The target is BolA-like protein.

Target sequence: MASITEASLREAITQRLGAIHVEVTDMSGGCGQAFTSLIVSPQFQNLRALQRHRLVNTALKEEIAAIHAWTAKCQTPQEWDKEKDTAAPSLEGTVGGHVEGTSQ

Starting binder: MKELLRFIRNESAALLRREFGKKGFRVIRAELIRRGDELTISIEFQLPSGERKILQIEIDLKDEEGIREGYASEFIRIIYENARIFLEDE

Backbone model:
Amino acid sequence: MASITEASLREAITQRLGAIHVEVTDMSGGCGQAFTSLIVSPQFQNLRALQRHRLVNTALKEEIAAIHAWTAKCQTPQEWDKEKDTAAPSLEGTVGGHVEGTSQ
Amino acid sequence: MKELLRFIRNESAALLRREFGKKGFRVIRAELIRRGDELTISIEFQLPSGERKILQIEIDLKDEEGIREGYASEFIRIIYENARIFLEDE
Repeated sequence: MASITEASLREAITQRLGAIHVEVTDMSGGCGQAFTSLIVSPQFQNLRALQRHRLVNTALKEEIAAIHAWTAKCQTPQEWDKEKDTAAPSLEGTVGGHVEGTSQ
Repeated sequence: MKELLRFIRNESAALLRREFGKKGFRVIRAELIRRGDELTISIEFQLPSGERKILQIEIDLKDEEGIREGYASEFIRIIYENARIFLEDE
């Protein structure tokens, strides 16, 4: 079984999802346990967020299950082009907490 | 917005407990982080083995996202679909 790396994920994403642009970063310092990805593919065209993530999860099921943490962002080429022109993200409206059952 | 995000978190935990609780699968933490027009959903699970996994999903919120009240159910389904991956690896 091949190890999971930035390169192997990038290749698999490009091949299986027809991605035109892929960014993969190992967030675990090269240990292969945590990855964040940006996936730009025309296959996401006319798909809502759930269907895009379902497509990714199906294509990369074995890889995602083998790592500790997976982060994905799915864009069409048109969405990616617009984001490049307006990319100035800021932190706002964060809601968090832990859930140890139905406490609320 | 905070009330909606809290609702999504609580309903996601309830769904996962209902669907996967007999297998010992637990949701440990859920965070919904908004940065401008992006929403990041971060969920930490504990498997029956005691091992913990983290799934994060980034979703673009467009101008219309604040208008559509159905987003809660879509987010809950995204959380469910991603959690199901661990069950298929048994």

Every structure and outcome described here is a computed prediction, with no experimental confirmation.

The E38H variant shows essentially unchanged predicted binding. E38, on the binder's second strand, forms a salt bridge with target K73, whereas histidine finds no steady partner. That ion pair appears dispensable, and the starting binder remains the baseline.

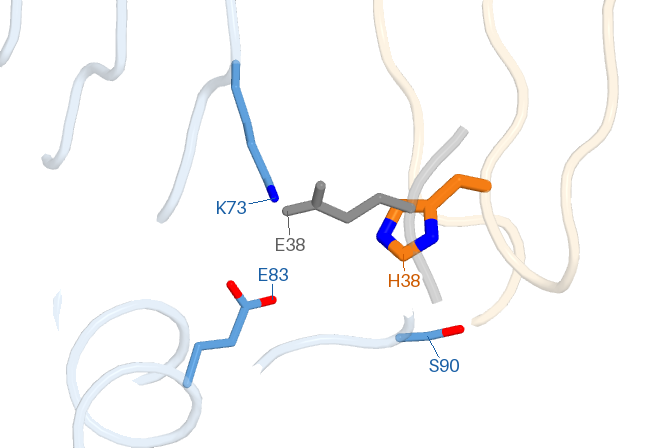
E38H near target K73, E83 and S90, with the old side chain in gray, the new one in orange and target residues in blue. Each close-up shows one of several predicted models, with close polar atoms joined by dashes; a bond that most other predictions lack is treated as absent in the text.

With E58I/E90Q introduced, predicted affinity rises, and this candidate becomes the baseline. Position 58, on the binder's third strand, keeps its backbone pairing with target A72, and isoleucine packs against that residue as well as target T71 and K73. A β-branched side chain suits a strand, which may help. The binder's terminal Q90 only grazes target A65, but neither change is tested alone.

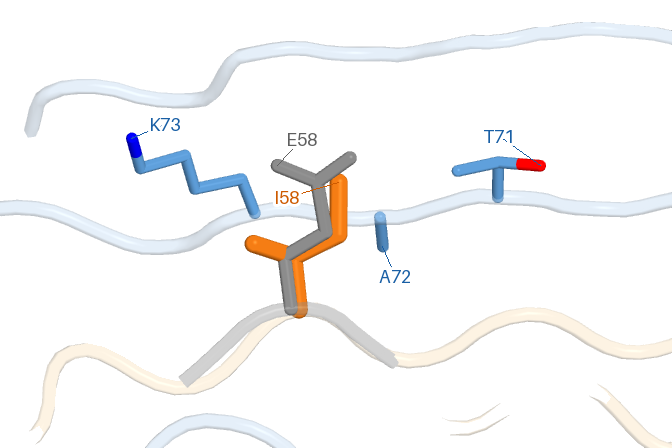
E58I beside target T71, A72 and K73.

Modeling suggests that the binder retains its affinity upon A30L/R77Q, so the baseline stays. L30, on the first strand, gains a backbone hydrogen bond with target G97, and Q77, on the second helix, rests against target L50, which arginine only brushes. Added contacts do not always bring a predicted gain.

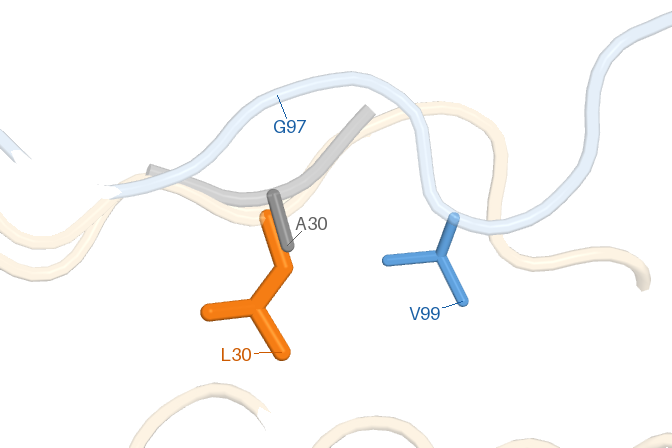
A30L with target G97 and V99.

All told, the V27Y/Q56L variant is predicted to bind far more weakly and is dropped. In the baseline, binder Q56 pairs its backbone with target W70 and A72 and lies against T71, while first-strand V27 has no steady target contact. The candidate cannot be placed reliably on the target, so there are no new contacts to show which change does the harm.

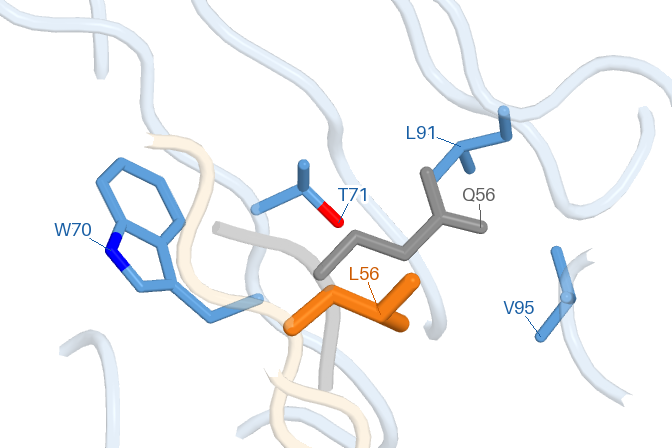
Q56L with target W70, T71, L91 and V95.

The R52L/L55R variant shows about the same modeled binding and is not kept. Both third-strand positions start with only glancing contacts. L52 now makes a backbone hydrogen bond to target H68, while R55 bonds to the backbone of target I64, I67 and H68 and packs against I64 and W70. However, the pose shifts, and binder E51 and F86 lose their contacts with target H68 and I64, perhaps cancelling the gains.

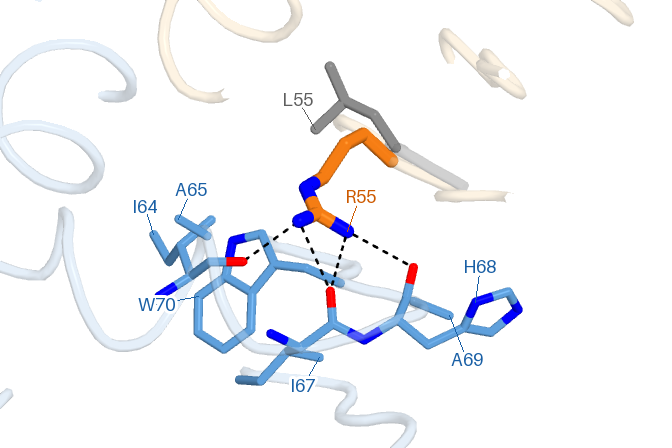
L55R near target I64, I67, H68 and W70, with the old binder laid onto the new pose.

With I78D introduced, predicted affinity rises sharply, giving a new baseline. Isoleucine on the binder's second helix packs against target A49 and L50. Aspartate keeps the L50 contact and, in a shifted pose, forms a salt bridge with target R54. A small polar residue plausibly suits this arginine-bordered patch better than a hydrophobic one.

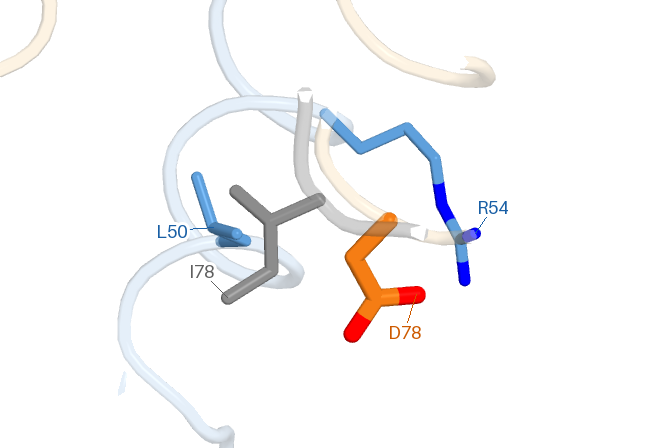
I78D beside target L50 and R54, with the old binder laid onto the new pose.

Modeling suggests that the binder gains affinity upon D63Y/F86A, and both changes are carried forward. In a binder loop, D63 sits close to target E79, another negative charge; tyrosine packs against it instead, probably relieving repulsion. On the second helix, A86 touches target N57, where phenylalanine reaches I64. Binder E64 and Y71 also gain contacts with target A49 and R48, so the gain has several possible sources.

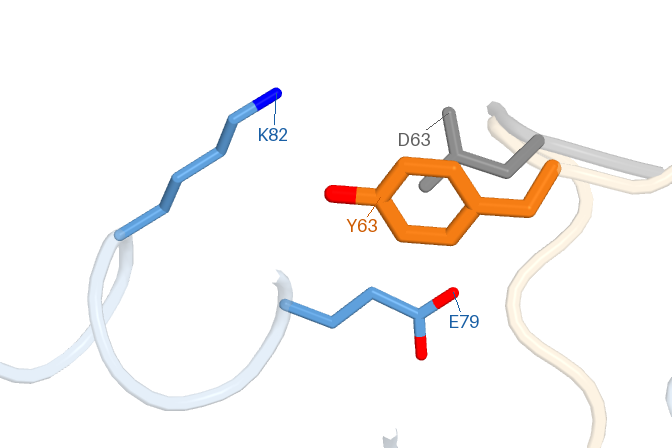
D63Y with target E79 and K82.

Overall, the K53R/I57M/A86F variant is predicted to bind more strongly and becomes the baseline. On the third strand, R53 keeps lysine's hydrogen bonds to the backbone of target I64 and I67, trading the one to A65 for packing. M57 lies against target L50 and H53, as isoleucine does, and the restored F86 regains target I64. That return suggests, without proving, that alanine was not what helped the previous candidate.

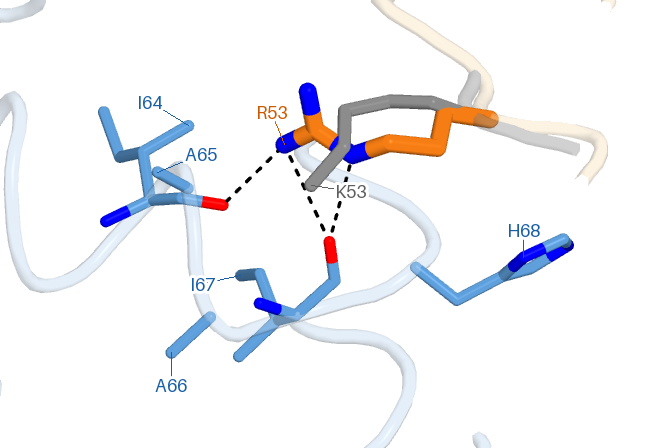
K53R alongside target I64 through H68.

The R84P variant shows much poorer predicted binding and is rejected. Binder R84 lies near the like-charged target R54, so removing it might look helpful, and proline has no steady target contact. But proline lacks the backbone NH that a helix needs. Disturbance of the second helix is a likelier cause than the modest reshuffling of contacts around binder R53.

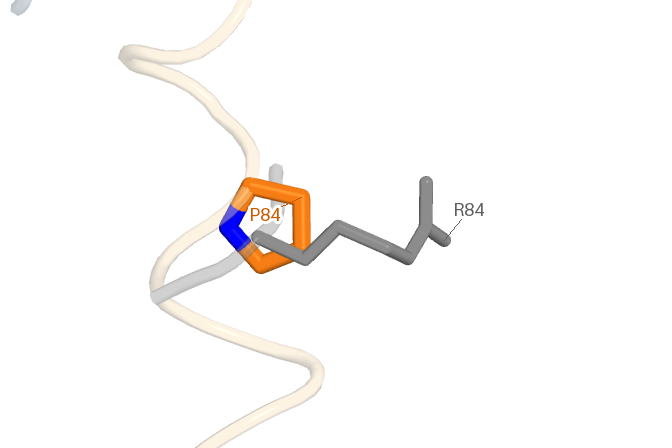
R84P, with the old binder laid onto the new pose and no target residue close enough to draw.

With Q56R/G66L introduced, computed affinity holds steady, as does the baseline. R56 loses glutamine's hydrogen bond to target T71 but keeps the packing there and the backbone pairing with W70 and A72. In a binder loop, L66 settles against target R48. The bond to T71 seems expendable, unless the new loop contact compensates.

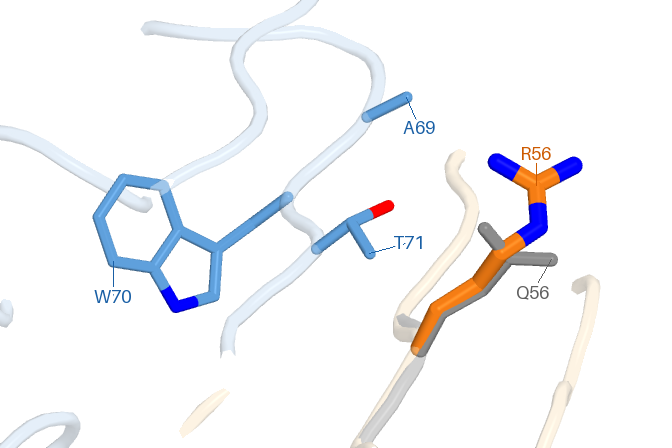
Q56R near target A69, W70 and T71, with the old binder laid onto the new pose.

Modeling suggests that the binder loses affinity upon D60P/Q90V, and the pair is discarded. P60 removes a negative charge near target E83 but only skims A49, while position 90 still just grazes target A65. Binder I59 loses target L50, and binder I85 loses target K61. Proline may distort the end of the third strand enough to outweigh any electrostatic relief.

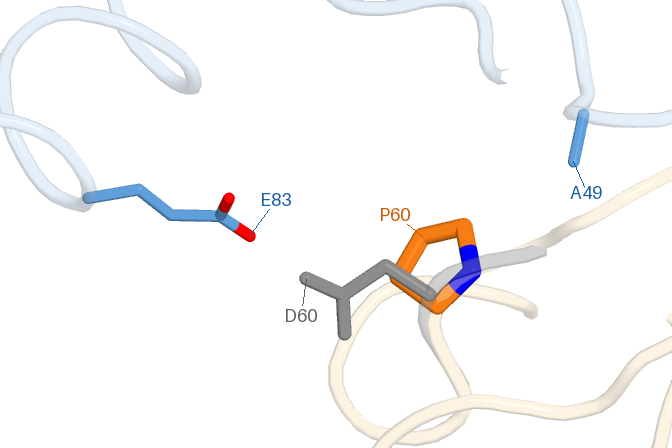
D60P with target A49 and E83.

All told, the D89N/Q90S variant is expected to bind no differently and is not adopted. In the binder's tail, D89 gives up a salt bridge with target K61, and neither new residue holds a steady contact. These last two positions appear to contribute little.

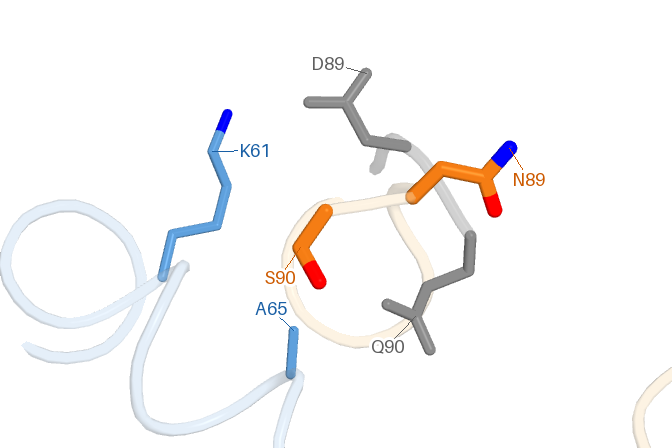
D89N and Q90S near target K61 and A65.

The Y63E/I79W variant shows poorer predicted binding and is set aside. E63 still packs against target E79 but puts a negative charge back beside it. Position 79 of the binder, on the second helix, scarcely reaches target L50 with either side chain. Repulsion would fit the earlier gain with D63Y/F86A, although bulky tryptophan could also strain the binder.

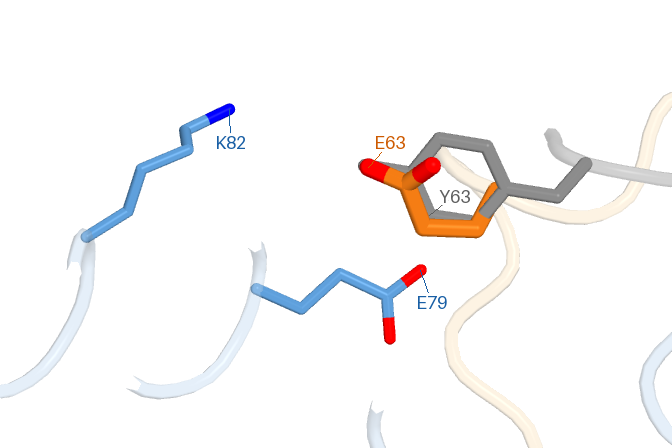
Y63E with target E79 and K82.

With E64T/I85E introduced, modeled affinity falls, and the baseline stands. On the second helix, I85 spans target R54, N57 and K61; glutamate gains a salt bridge with R54 but leaves the other two, and the pose shifts. In the loop, T64 loses glutamate's hydrogen bond to the backbone of target A49. The new ion pair apparently cannot repay these losses.

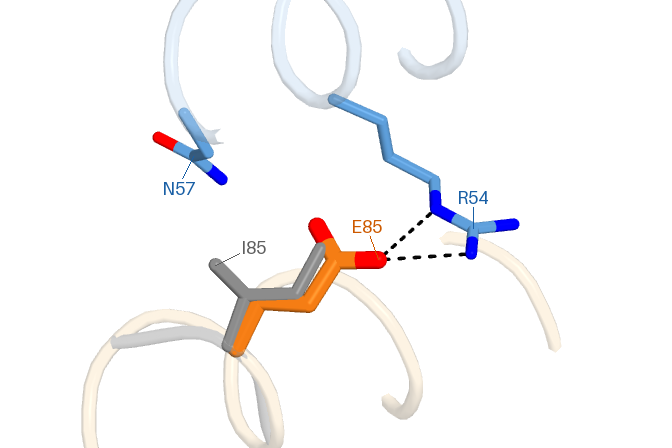
I85E beside target R54 and N57, with the old binder laid onto the new pose.

Modeling suggests that the binder loses affinity upon R53L/F75W, so neither change is kept. L53 packs against target I64, but its side chain cannot donate arginine's hydrogen bonds to the backbone of I64 and I67. Second-helix W75 touches target L50, as phenylalanine does. The missing bonds are a plausible cause, though binder E88 also loses its salt bridge with target K61.

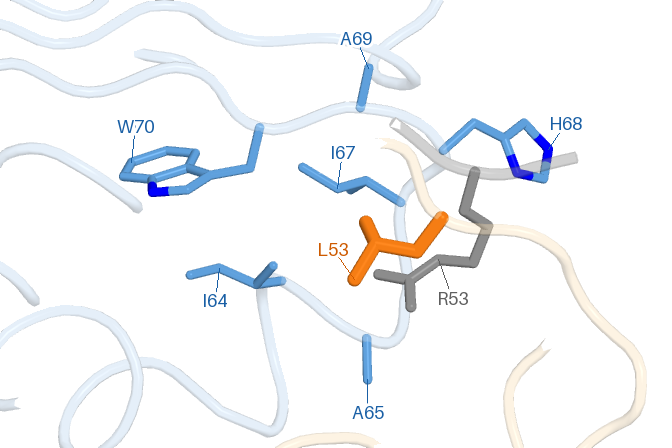
R53L near target I64, A65, I67 and H68.

On balance, the R53N/Q56M variant is predicted to bind far more weakly and is dropped. The shorter N53 bonds to the backbone of target I67 but no longer reaches I64 or A65. M56 keeps the strand pairing without the hydrogen bond to target T71, and binder E88 again loses its bridge to target K61. Since Q56R/G66L tolerates losing the T71 bond, suspicion leans toward position 53, but the contacts do not fully explain so large a fall.

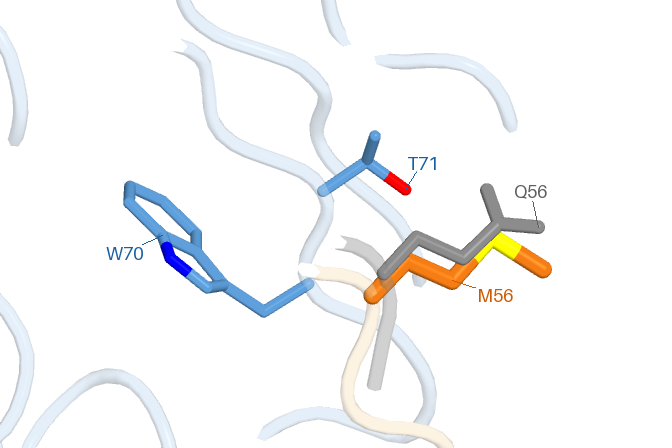
Q56M with target W70 and T71.

The I58S variant shows unchanged predicted binding, and isoleucine stays. Serine keeps the backbone hydrogen bonds to target H53 and A72 and still touches K73, while giving up the packing on T71 and A72. Hydrophobic packing here is therefore unlikely to explain the gain with E58I/E90Q; removing a glutamate may have mattered more.

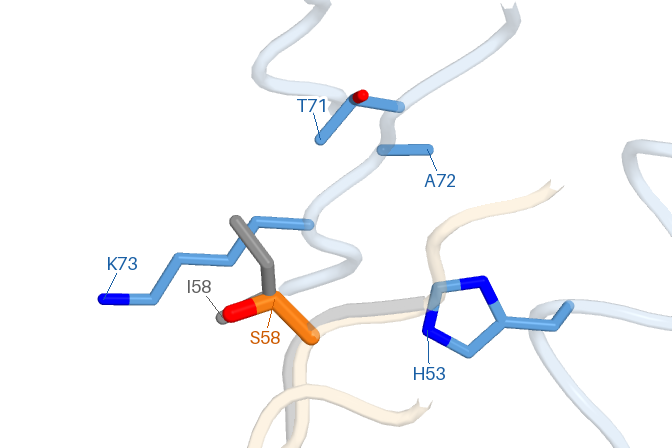
I58S among target H53, T71, A72 and K73.

With R52T/I58K/I85Q introduced, predicted affinity falls, and the candidate is discarded. The pose shifts, and T52 loses the backbone hydrogen bond to target H68. K58 keeps its backbone bonds and reaches the backbone of target E92, but brings a positive charge next to K73. Q85 trades packing on target K61 for a hydrogen bond to T58. Any of the three could contribute, although this is another loss that involves making binder position 85 polar.

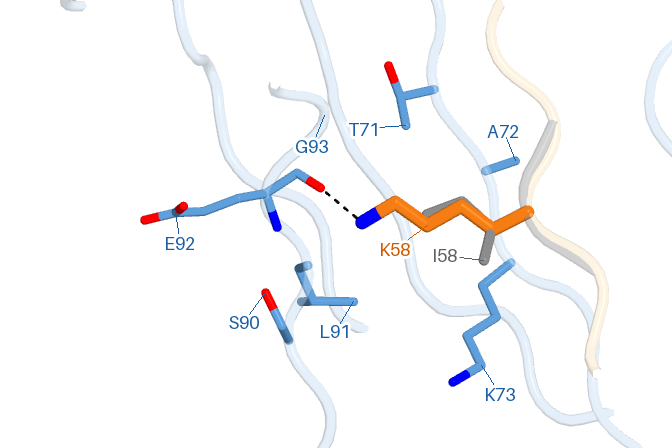
I58K near target T71, A72, K73 and E92, with the old binder laid onto the new pose.

Modeling suggests that the binder retains its affinity upon D78T, leaving the baseline in place. Both side chains pack against target L50, and in this baseline D78 no longer shows its salt bridge with target R54. The large gain from I78D may thus owe more to smaller size or polarity than to charge.

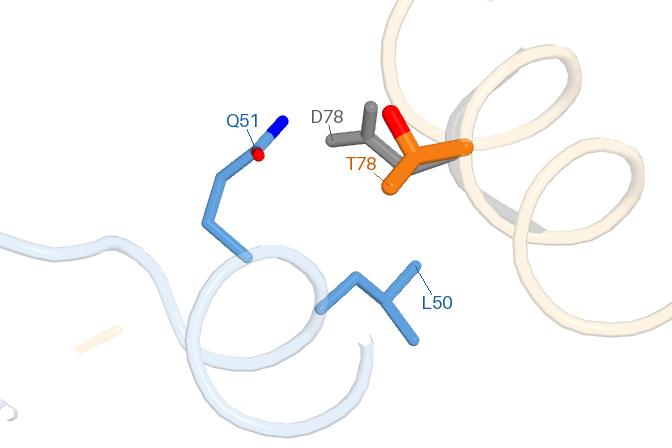
D78T beside target L50 and Q51.

The best design overall is the baseline reached with K53R/I57M/A86F. It differs from the start by K53R/I57M/E58I/D63Y/I78D/E90Q and is predicted to bind far more strongly.

Final binder: MKELLRFIRNESAALLRREFGKKGFRVIRAELIRRGDELTISIEFQLPSGERRILQMIIDLKYEEGIREGYASEFIRDIYENARIFLEDQ

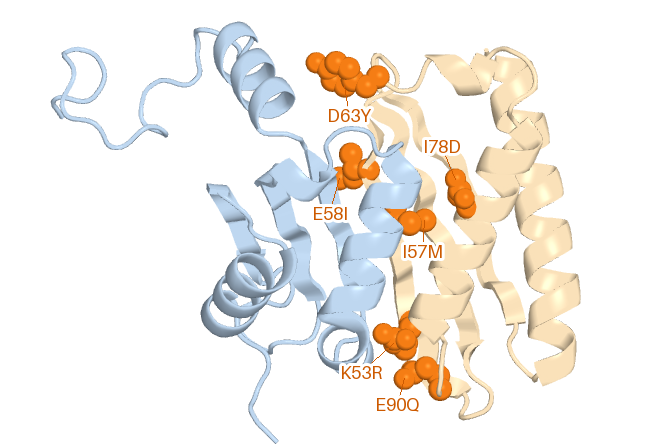
The final complex, with the target in pale blue, the binder in pale orange and side chains that differ from the start as orange spheres.

Against this target, the predictions favor a binder strand whose positions 54, 56 and 58 pair through the backbone with target H68, W70 and A72. Isoleucine or serine serves at 58, and glutamine or arginine at 56, whereas leucine and methionine at 56 appear only in candidates with much weaker predicted binding. Binder position 53 seems to need a long hydrogen-bond donor such as arginine to reach the backbone of target I64 and I67.

Beside that strand, the predictions favor nonpolar binder residues such as M57, I59 and F75 around target L50, with a small polar residue, aspartate or threonine, at binder position 78. On the less certain evidence of combined changes, they also favor a hydrophobic side chain at 85 across target R54, N57 and K61, and an uncharged one such as tyrosine at 63. They argue against an acid facing target E79, and against proline in the binder's second helix or, more tentatively, at the end of its pairing strand.